# Fitting a nanobody around a phenylalanine on PtpB

A phenylalanine sits in a loop of PtpB, the low molecular weight protein-tyrosine-phosphatase of *Staphylococcus aureus*, and our starting nanobody surrounds it with aromatic and aliphatic side chains. Every structure and effect described here is a prediction, with no measurement behind it.

Target sequence: MKILFVCTGNTCRSPLAESIAKEVMPNHQFESRGIFAVNNQGVSNYVEDLVEEHHLAETTLSQQFTEADLKADIILTMSYSHKELIEAHFGLQNHVFTLHEYVKEAGEVIDPYGGTKEMYVHTYEELVSLILKLKDIIC

Starting nanobody: QLQLVESGGGLVQAGGSLRLSCTASGSTSVMGWFRQGPGKEREFVAYILVKDGSTYYADSVKGRFTISRDNAKNTLYLQMNSLKSEDTAVYYCAALPASPADSAVVWGKGTRVTVSS

The predicted pose of the binder on its target:
């Protein structure tokens, strides 16, 4: 099963989700994309620190979300606005959900950009919780 | 190929206002504003869905900035009020072309906004 995580720039939330999911579920394929990404950028420093500290899978460089990515089995966005943007540009899709929605939780993954290390740690902890619930659904 | 040209950047004192413009050379499905401050990564500011005018804002600008679009002029605007030094950045226009076969984002070259104390 191939699963994509999607956020705005693919340097904070979605690449962190990708690294967590690869560590937790090594038998599935995980990638990440940004709706408005500059290609081939590294993740933010706090994300790199969290990945190293928690011994997660290596981070990937940013990639723009394109029409080809609609071939993934599931697309999980960090926020509802990302889902609405995909639907506005590509039309309605039956396999695009927010991560929260897919695991039957309320909320969205808040953007830690420009924030403190503590905000990034909170994002990490929330993503771990959501991805463990994802594991219970797809495994 | 879709091209985006920003204008309206400049030097402004804290508490002041500035309006940015972005003219698109072709049809778009989504348009937005992003910014990159000194030593920071590019961050989302706002975007608008062309089909129904729905708007979305970053929390840091909500209530101070207004995104809008003039369909007749094919022009995107960002009205920036109550400006703070933290708003100092190069502001980029971004768009997704309306063509279903072209999914790549297009970026403008940017316009600099400097907010002085």
């Amino acid at each position: 099963m191939k699963i994509l995580f999607v956020c705005t720039g693919n340097t904070c939330r979605s690449p962190l989700a990708e690294s967590i999911a690869k560590e937790v579920m090594p038998n599935h394929q995980f990638e990440s994309r940004g709706i408005f990404a500059v290609n081939n950028q590294g993740v933010s420093n706090y994300v790199e620190d969290l990945v190293e500290e928690h011994h997660l899978a290596e981070t990937t460089l940013s990639q723009q979300f394109t029409e080809a990515d609609l071939k993934a089995d599931i697309i999980l966005t960090m926020s509802y606005s990302h889902k609405e943007l995909i639907e506005a540009h590509f039309g309605l899709q039956n396999h695009v959900f927010t991560l929260h929605e897919y695991v039957k939780e309320a909320g969205e993954v808040i953007d830690p950009y420009g924030g403190t290390k503590e905000m990034y740690v909170h994002t990490y902890e929330e993503l771990v919780s959501l991805i463990l619930k994802l594991k219970d659904i797809i495994c | 190929q879709l091209q985006l040209v920003e204008s309206g950047g400049g030097l402004v004192q804290a508490g002041g206002s500035l309006r940015l413009s972005c003219t698109a050379s072709g049809s778009t499905s989504v348009m937005g504003w992003f910014r990159q401050g000194p030593g920071k990564e590019r961050e989302f500011v706002a975007y608008i869905l062309v089909k129904d005018g729905s708007t979305y804002y970053a929390d840091s600008v909500k209530g101070r900035f207004t995104i809008s679009r003039d369909n007749a002029k094919n022009t995107l605007y960002l009205q920036m009020n109550s400006l703070k030094s933290e708003d100092t950045a190069v502001y980029y226009c971004a768009a997704l072309p309306a063509s279903p076969a072209d999914s790549a984002v297009v970026w403008g070259k940017g316009t600099r906004v400097t907010v002085s104390s």

Numbering runs sequentially along each chain rather than following an antibody scheme. The phenylalanine is target F36, and the site also includes a helical stretch carrying S81, E84, L85, A88, H89 and F90. Each design is compared with the parent sequence, meaning the best one so far.

## 1. A95→Y

Binder A95 only grazes target F36. With tyrosine in its place, the modelled interaction gets stronger, and the edit joins the parent sequence.

The new ring hardly reaches F36 either. Elsewhere, binder S29, L49 and K51 gain contact with target H89, L85 and A88, respectively, so the benefit may come indirectly from better seating against the helix.

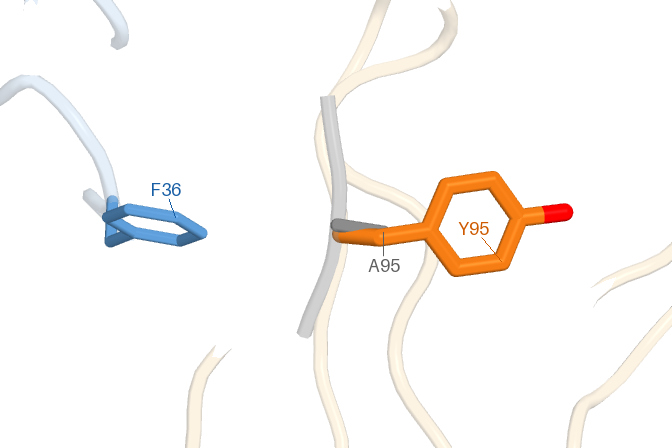
A95→Y beside target F36, with the old side chain in gray, the new one in orange and the target in blue. Here and below, any dashes link polar atoms that lie close in one sampled model; a bond that most other predictions lack is treated as absent in the text.

## 2. L96→Y

Binder L96 rests against target F36 and H89. Tyrosine comes out ahead in the prediction and is carried forward.

Y96 keeps both contacts, adds target I35 and L85, and hydrogen-bonds to Q64 and the I35 backbone. Binder Y47 also gains contact with target I35 and F36. Tyrosine probably suits this spot because its ring spans the nonpolar surface between loop and helix while its hydroxyl finds polar partners.

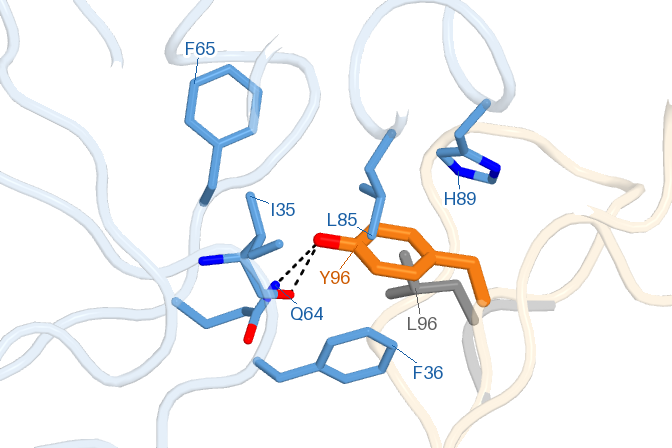
L96→Y among target I35, F36, Q64, F65, L85 and H89.

## 3. S29→K/Y96→Q

Binder S29 touches and hydrogen-bonds to target H89, while binder Y96 bridges loop and helix. Computed binding goes down sharply when both are replaced, so the parent sequence stays.

The nanobody has no reliable predicted placement, leaving no new contacts to interpret. Losing the aromatic ring is a plausible cause, but its effect cannot be separated from that of the lysine.

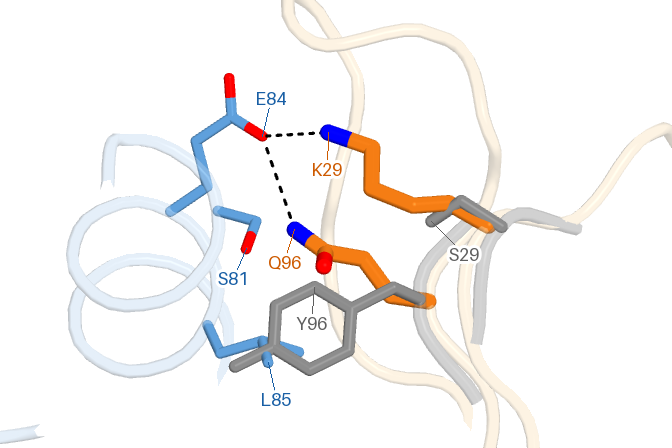
S29→K/Y96→Q with target S81, E84 and L85, the old binder superimposed on the new pose.

## 4. L49→N

Binder L49 lies against E84 and A88 on the target helix. The predicted effect of asparagine is strongly negative, and the edit is dropped.

N49 retains only a glancing contact with A88, and binder Y47 loses target I35 and F36. Binder D52 also ends up near the like charge of target E84. A polar amide seems a poor substitute for leucine's nonpolar cover over this helix.

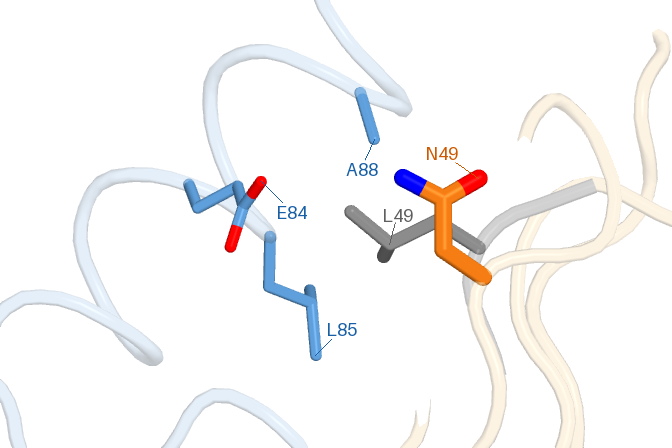
L49→N beside target E84, L85 and A88.

## 5. A101→R

Binder A101 hydrogen-bonds through its backbone to target H89. With arginine here, computed binding is essentially unchanged, and alanine stays.

R101 preserves that bond, adds one to the H89 backbone, and lies along target H89 and F90. These extra contacts bring no clear gain, perhaps because restraining a long, charged side chain costs about as much as they return.

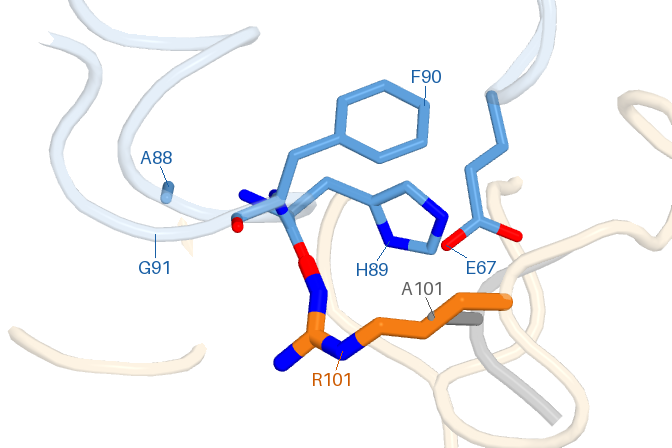
A101→R with target E67, A88, H89, F90 and G91.

## 6. Y47→L

Binder Y47 contacts target I35, F36, S81 and L85, and hydrogen-bonds to both the side chain and backbone of S81. Leucine is predicted to destabilize the complex and is not kept.

L47 merely brushes L85, and binder V105 loses target Q64. Leucine probably lacks the reach to join loop and helix, and it has no hydroxyl to offer S81.

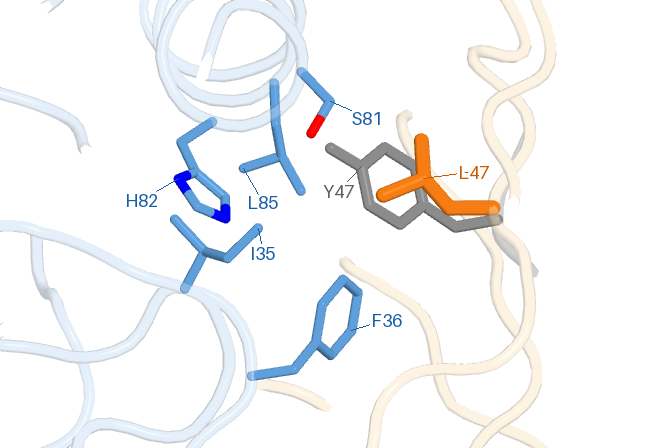
Y47→L among target I35, F36, S81, H82 and L85.

## 7. Y96→N

Binder Y96 touches target I35, F36, L85 and H89, with hydrogen bonds to Q64 and the I35 backbone. The modelled interaction gets much weaker with asparagine, so tyrosine remains.

No dependable binding arrangement emerges. This time the edit stands alone, which suggests that a short side chain, even one able to hydrogen-bond, cannot replace the ring's reach and surface.

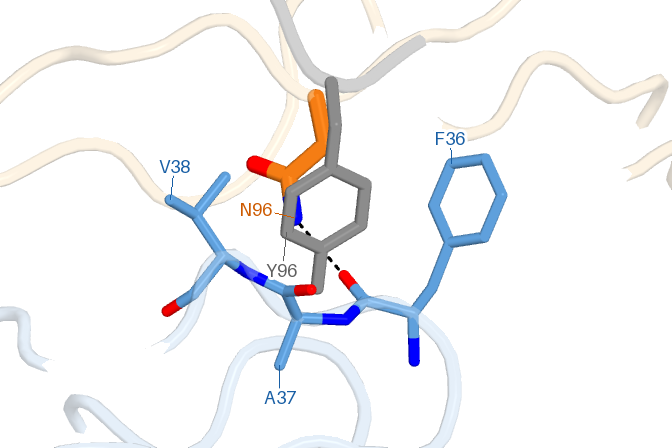
Y96→N with target F36, A37 and V38, the old binder superimposed on the new pose.

## 8. A94→N

The methyl group of binder A94 meets target F36. Asparagine comes out behind in the prediction and is set aside.

N94 still touches F36, but binder V30 no longer does, and contacts around the rim are both gained and lost. A likely problem is that the amide gives up water without finding a hydrogen-bond partner on the target.

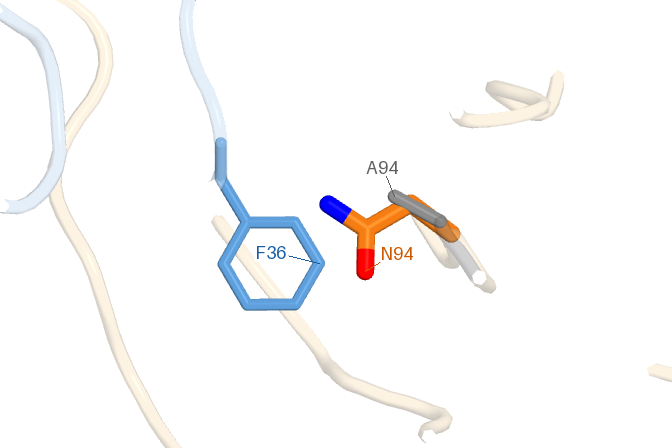
A94→N next to target F36.

## 9. Y96→G

Glycine removes the whole side chain that binder Y96 sets against target I35, F36, L85 and H89. Computed binding goes down steeply, and the parent sequence is retained.

Once more, the nanobody cannot be placed with any certainty. Together with the asparagine result, this points to the tyrosine as an anchor for the interface, although glycine's flexibility may add to the damage.

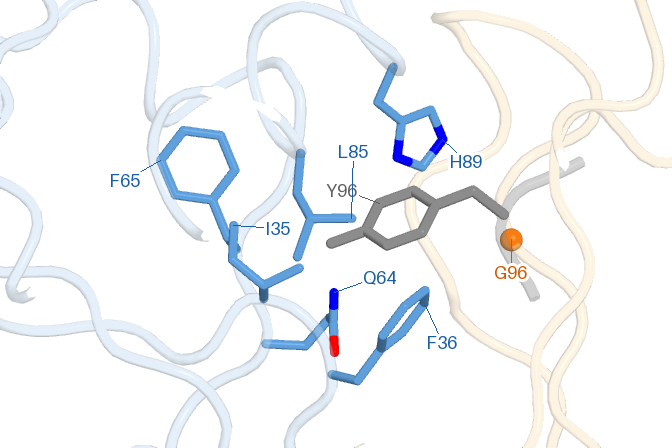
Y96→G among target I35, F36, Q64, F65, L85 and H89.

## 10. V30→I

Binder V30 nestles against target F36 and L85, and isoleucine adds one carbon. The predicted effect is probably negative, so valine stays.

I30 has the same partners, but binder F34 and F44 lose target T8, and binder Y47 loses target I35. The extra bulk may nudge the nanobody out of position.

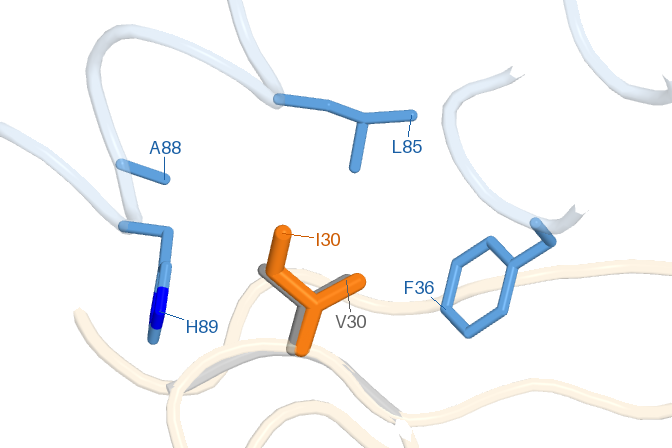
V30→I with target F36, L85, A88 and H89.

## 11. V30→I/P97→S

This design again replaces the valine touching target F36 and L85, along with binder P97, which only skims target H89. The modelled interaction gets weaker, and neither edit is adopted.

Both new residues keep their predecessors' contacts. Binder Y47 gains a hydrogen bond to target T8 but loses I35 and its bond to the S81 backbone. Serine evidently fails to rescue the isoleucine design, though its own contribution is unclear.

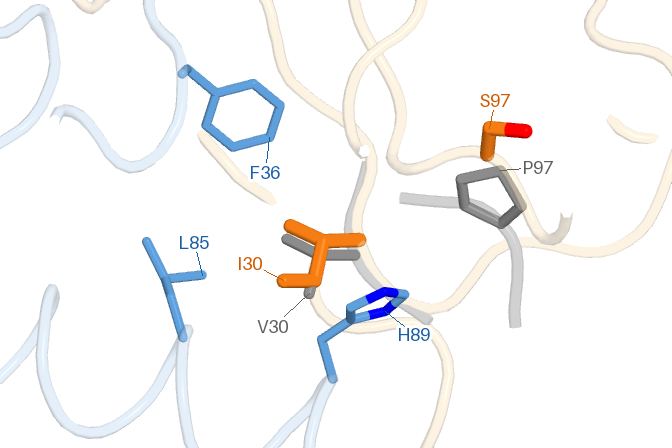
V30→I/P97→S with target F36, L85 and H89.

## 12. V105→N

Binder V105 leans on target F36 and Q64. Asparagine comes out far behind in the prediction and is discarded.

Yet N105 still meets F36 and makes new hydrogen bonds to target Q64 and the A37 backbone. Meanwhile, binder V30, F34 and E41 lose target F36, T8 and S44, respectively. The new bonds may simply replace bonds to water, leaving the poorer nonpolar fit uncompensated.

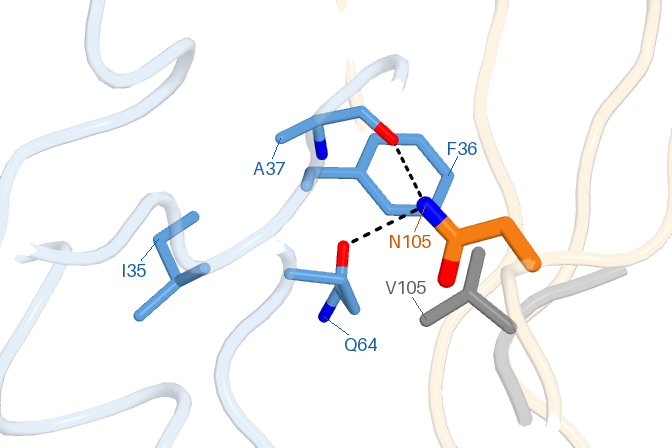
V105→N among target I35, F36, A37 and Q64.

## 13. A94→V

Binder A94, in contact with target F36, becomes a larger nonpolar residue. The predicted effect is roughly neutral, and the parent sequence keeps alanine.

V94 touches F36 while binder V30 loses it, and binder S103 gains contacts with target T66 and E67. Since valine is tolerated, asparagine's trouble here was more likely polarity than size alone.

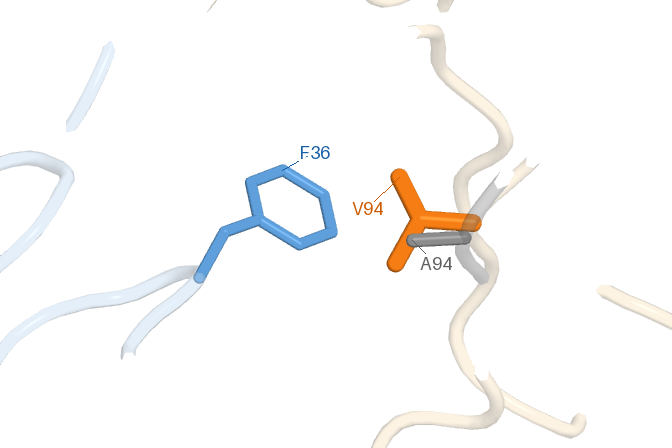
A94→V next to target F36.

## 14. D52→K/D102→S

Binder D52 has no consistent partner on the target, while binder D102 sits near target E67, another negative charge. Replacing both is predicted to stabilize the complex greatly, and the edits are kept.

K52 forms a salt bridge with target E84, and S102 settles against E67. A few contacts disappear elsewhere, including binder V105 with target Q64. Adding an attraction while removing a repulsion probably explains the gain, but neither edit was tried alone, so their shares are unknown.

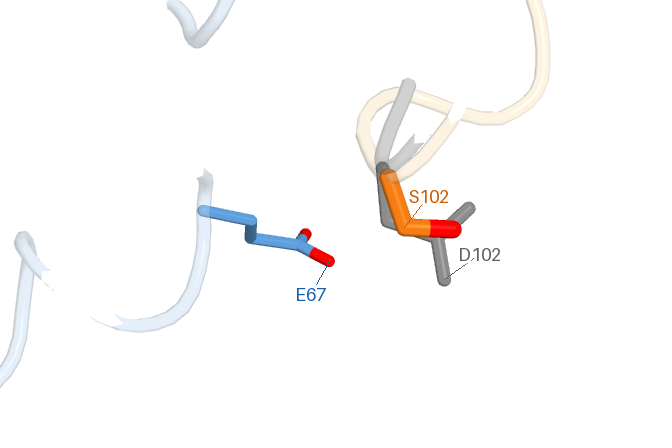
D102→S next to target E67.

## What the predictions favor

The best design carries A95→Y/L96→Y/D52→K/D102→S. It comes out far ahead of the starting nanobody in the prediction, with a confidently modelled interface.

Final nanobody: QLQLVESGGGLVQAGGSLRLSCTASGSTSVMGWFRQGPGKEREFVAYILVKKGSTYYADSVKGRFTISRDNAKNTLYLQMNSLKSEDTAVYYCAYYPASPASSAVVWGKGTRVTVSS

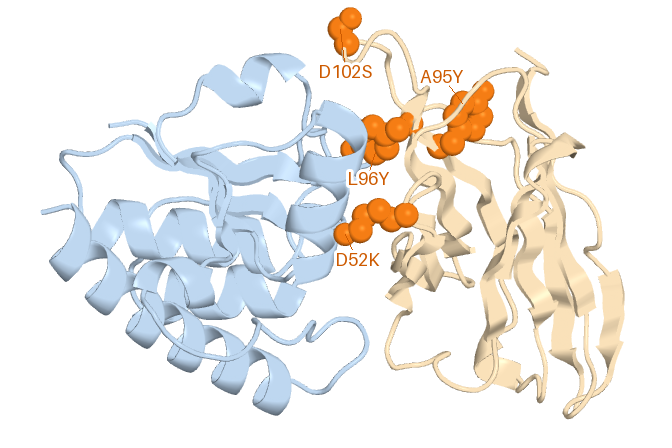
The final complex, with PtpB in pale blue, the nanobody in pale orange and side chains that differ from the start as orange spheres.

The predictions favor tyrosines at binder positions 47 and 96, each linking the target's F36 loop to the helix through ring contacts and hydrogen bonds. Around F36 they prefer nonpolar binder residues: valine at 105, alanine or valine at 94, and probably valine over isoleucine at 30. Binder L49 suits the helix surface, while Y95 appears to help indirectly.

Near target E84 and E67, they favor the binder pairing of a positive K52 and a small, neutral S102 over two aspartates. The edits to avoid are those that remove the tyrosine at 47 or 96, or put a polar amide at 49, 94 or 105, even when the model shows it making new hydrogen bonds.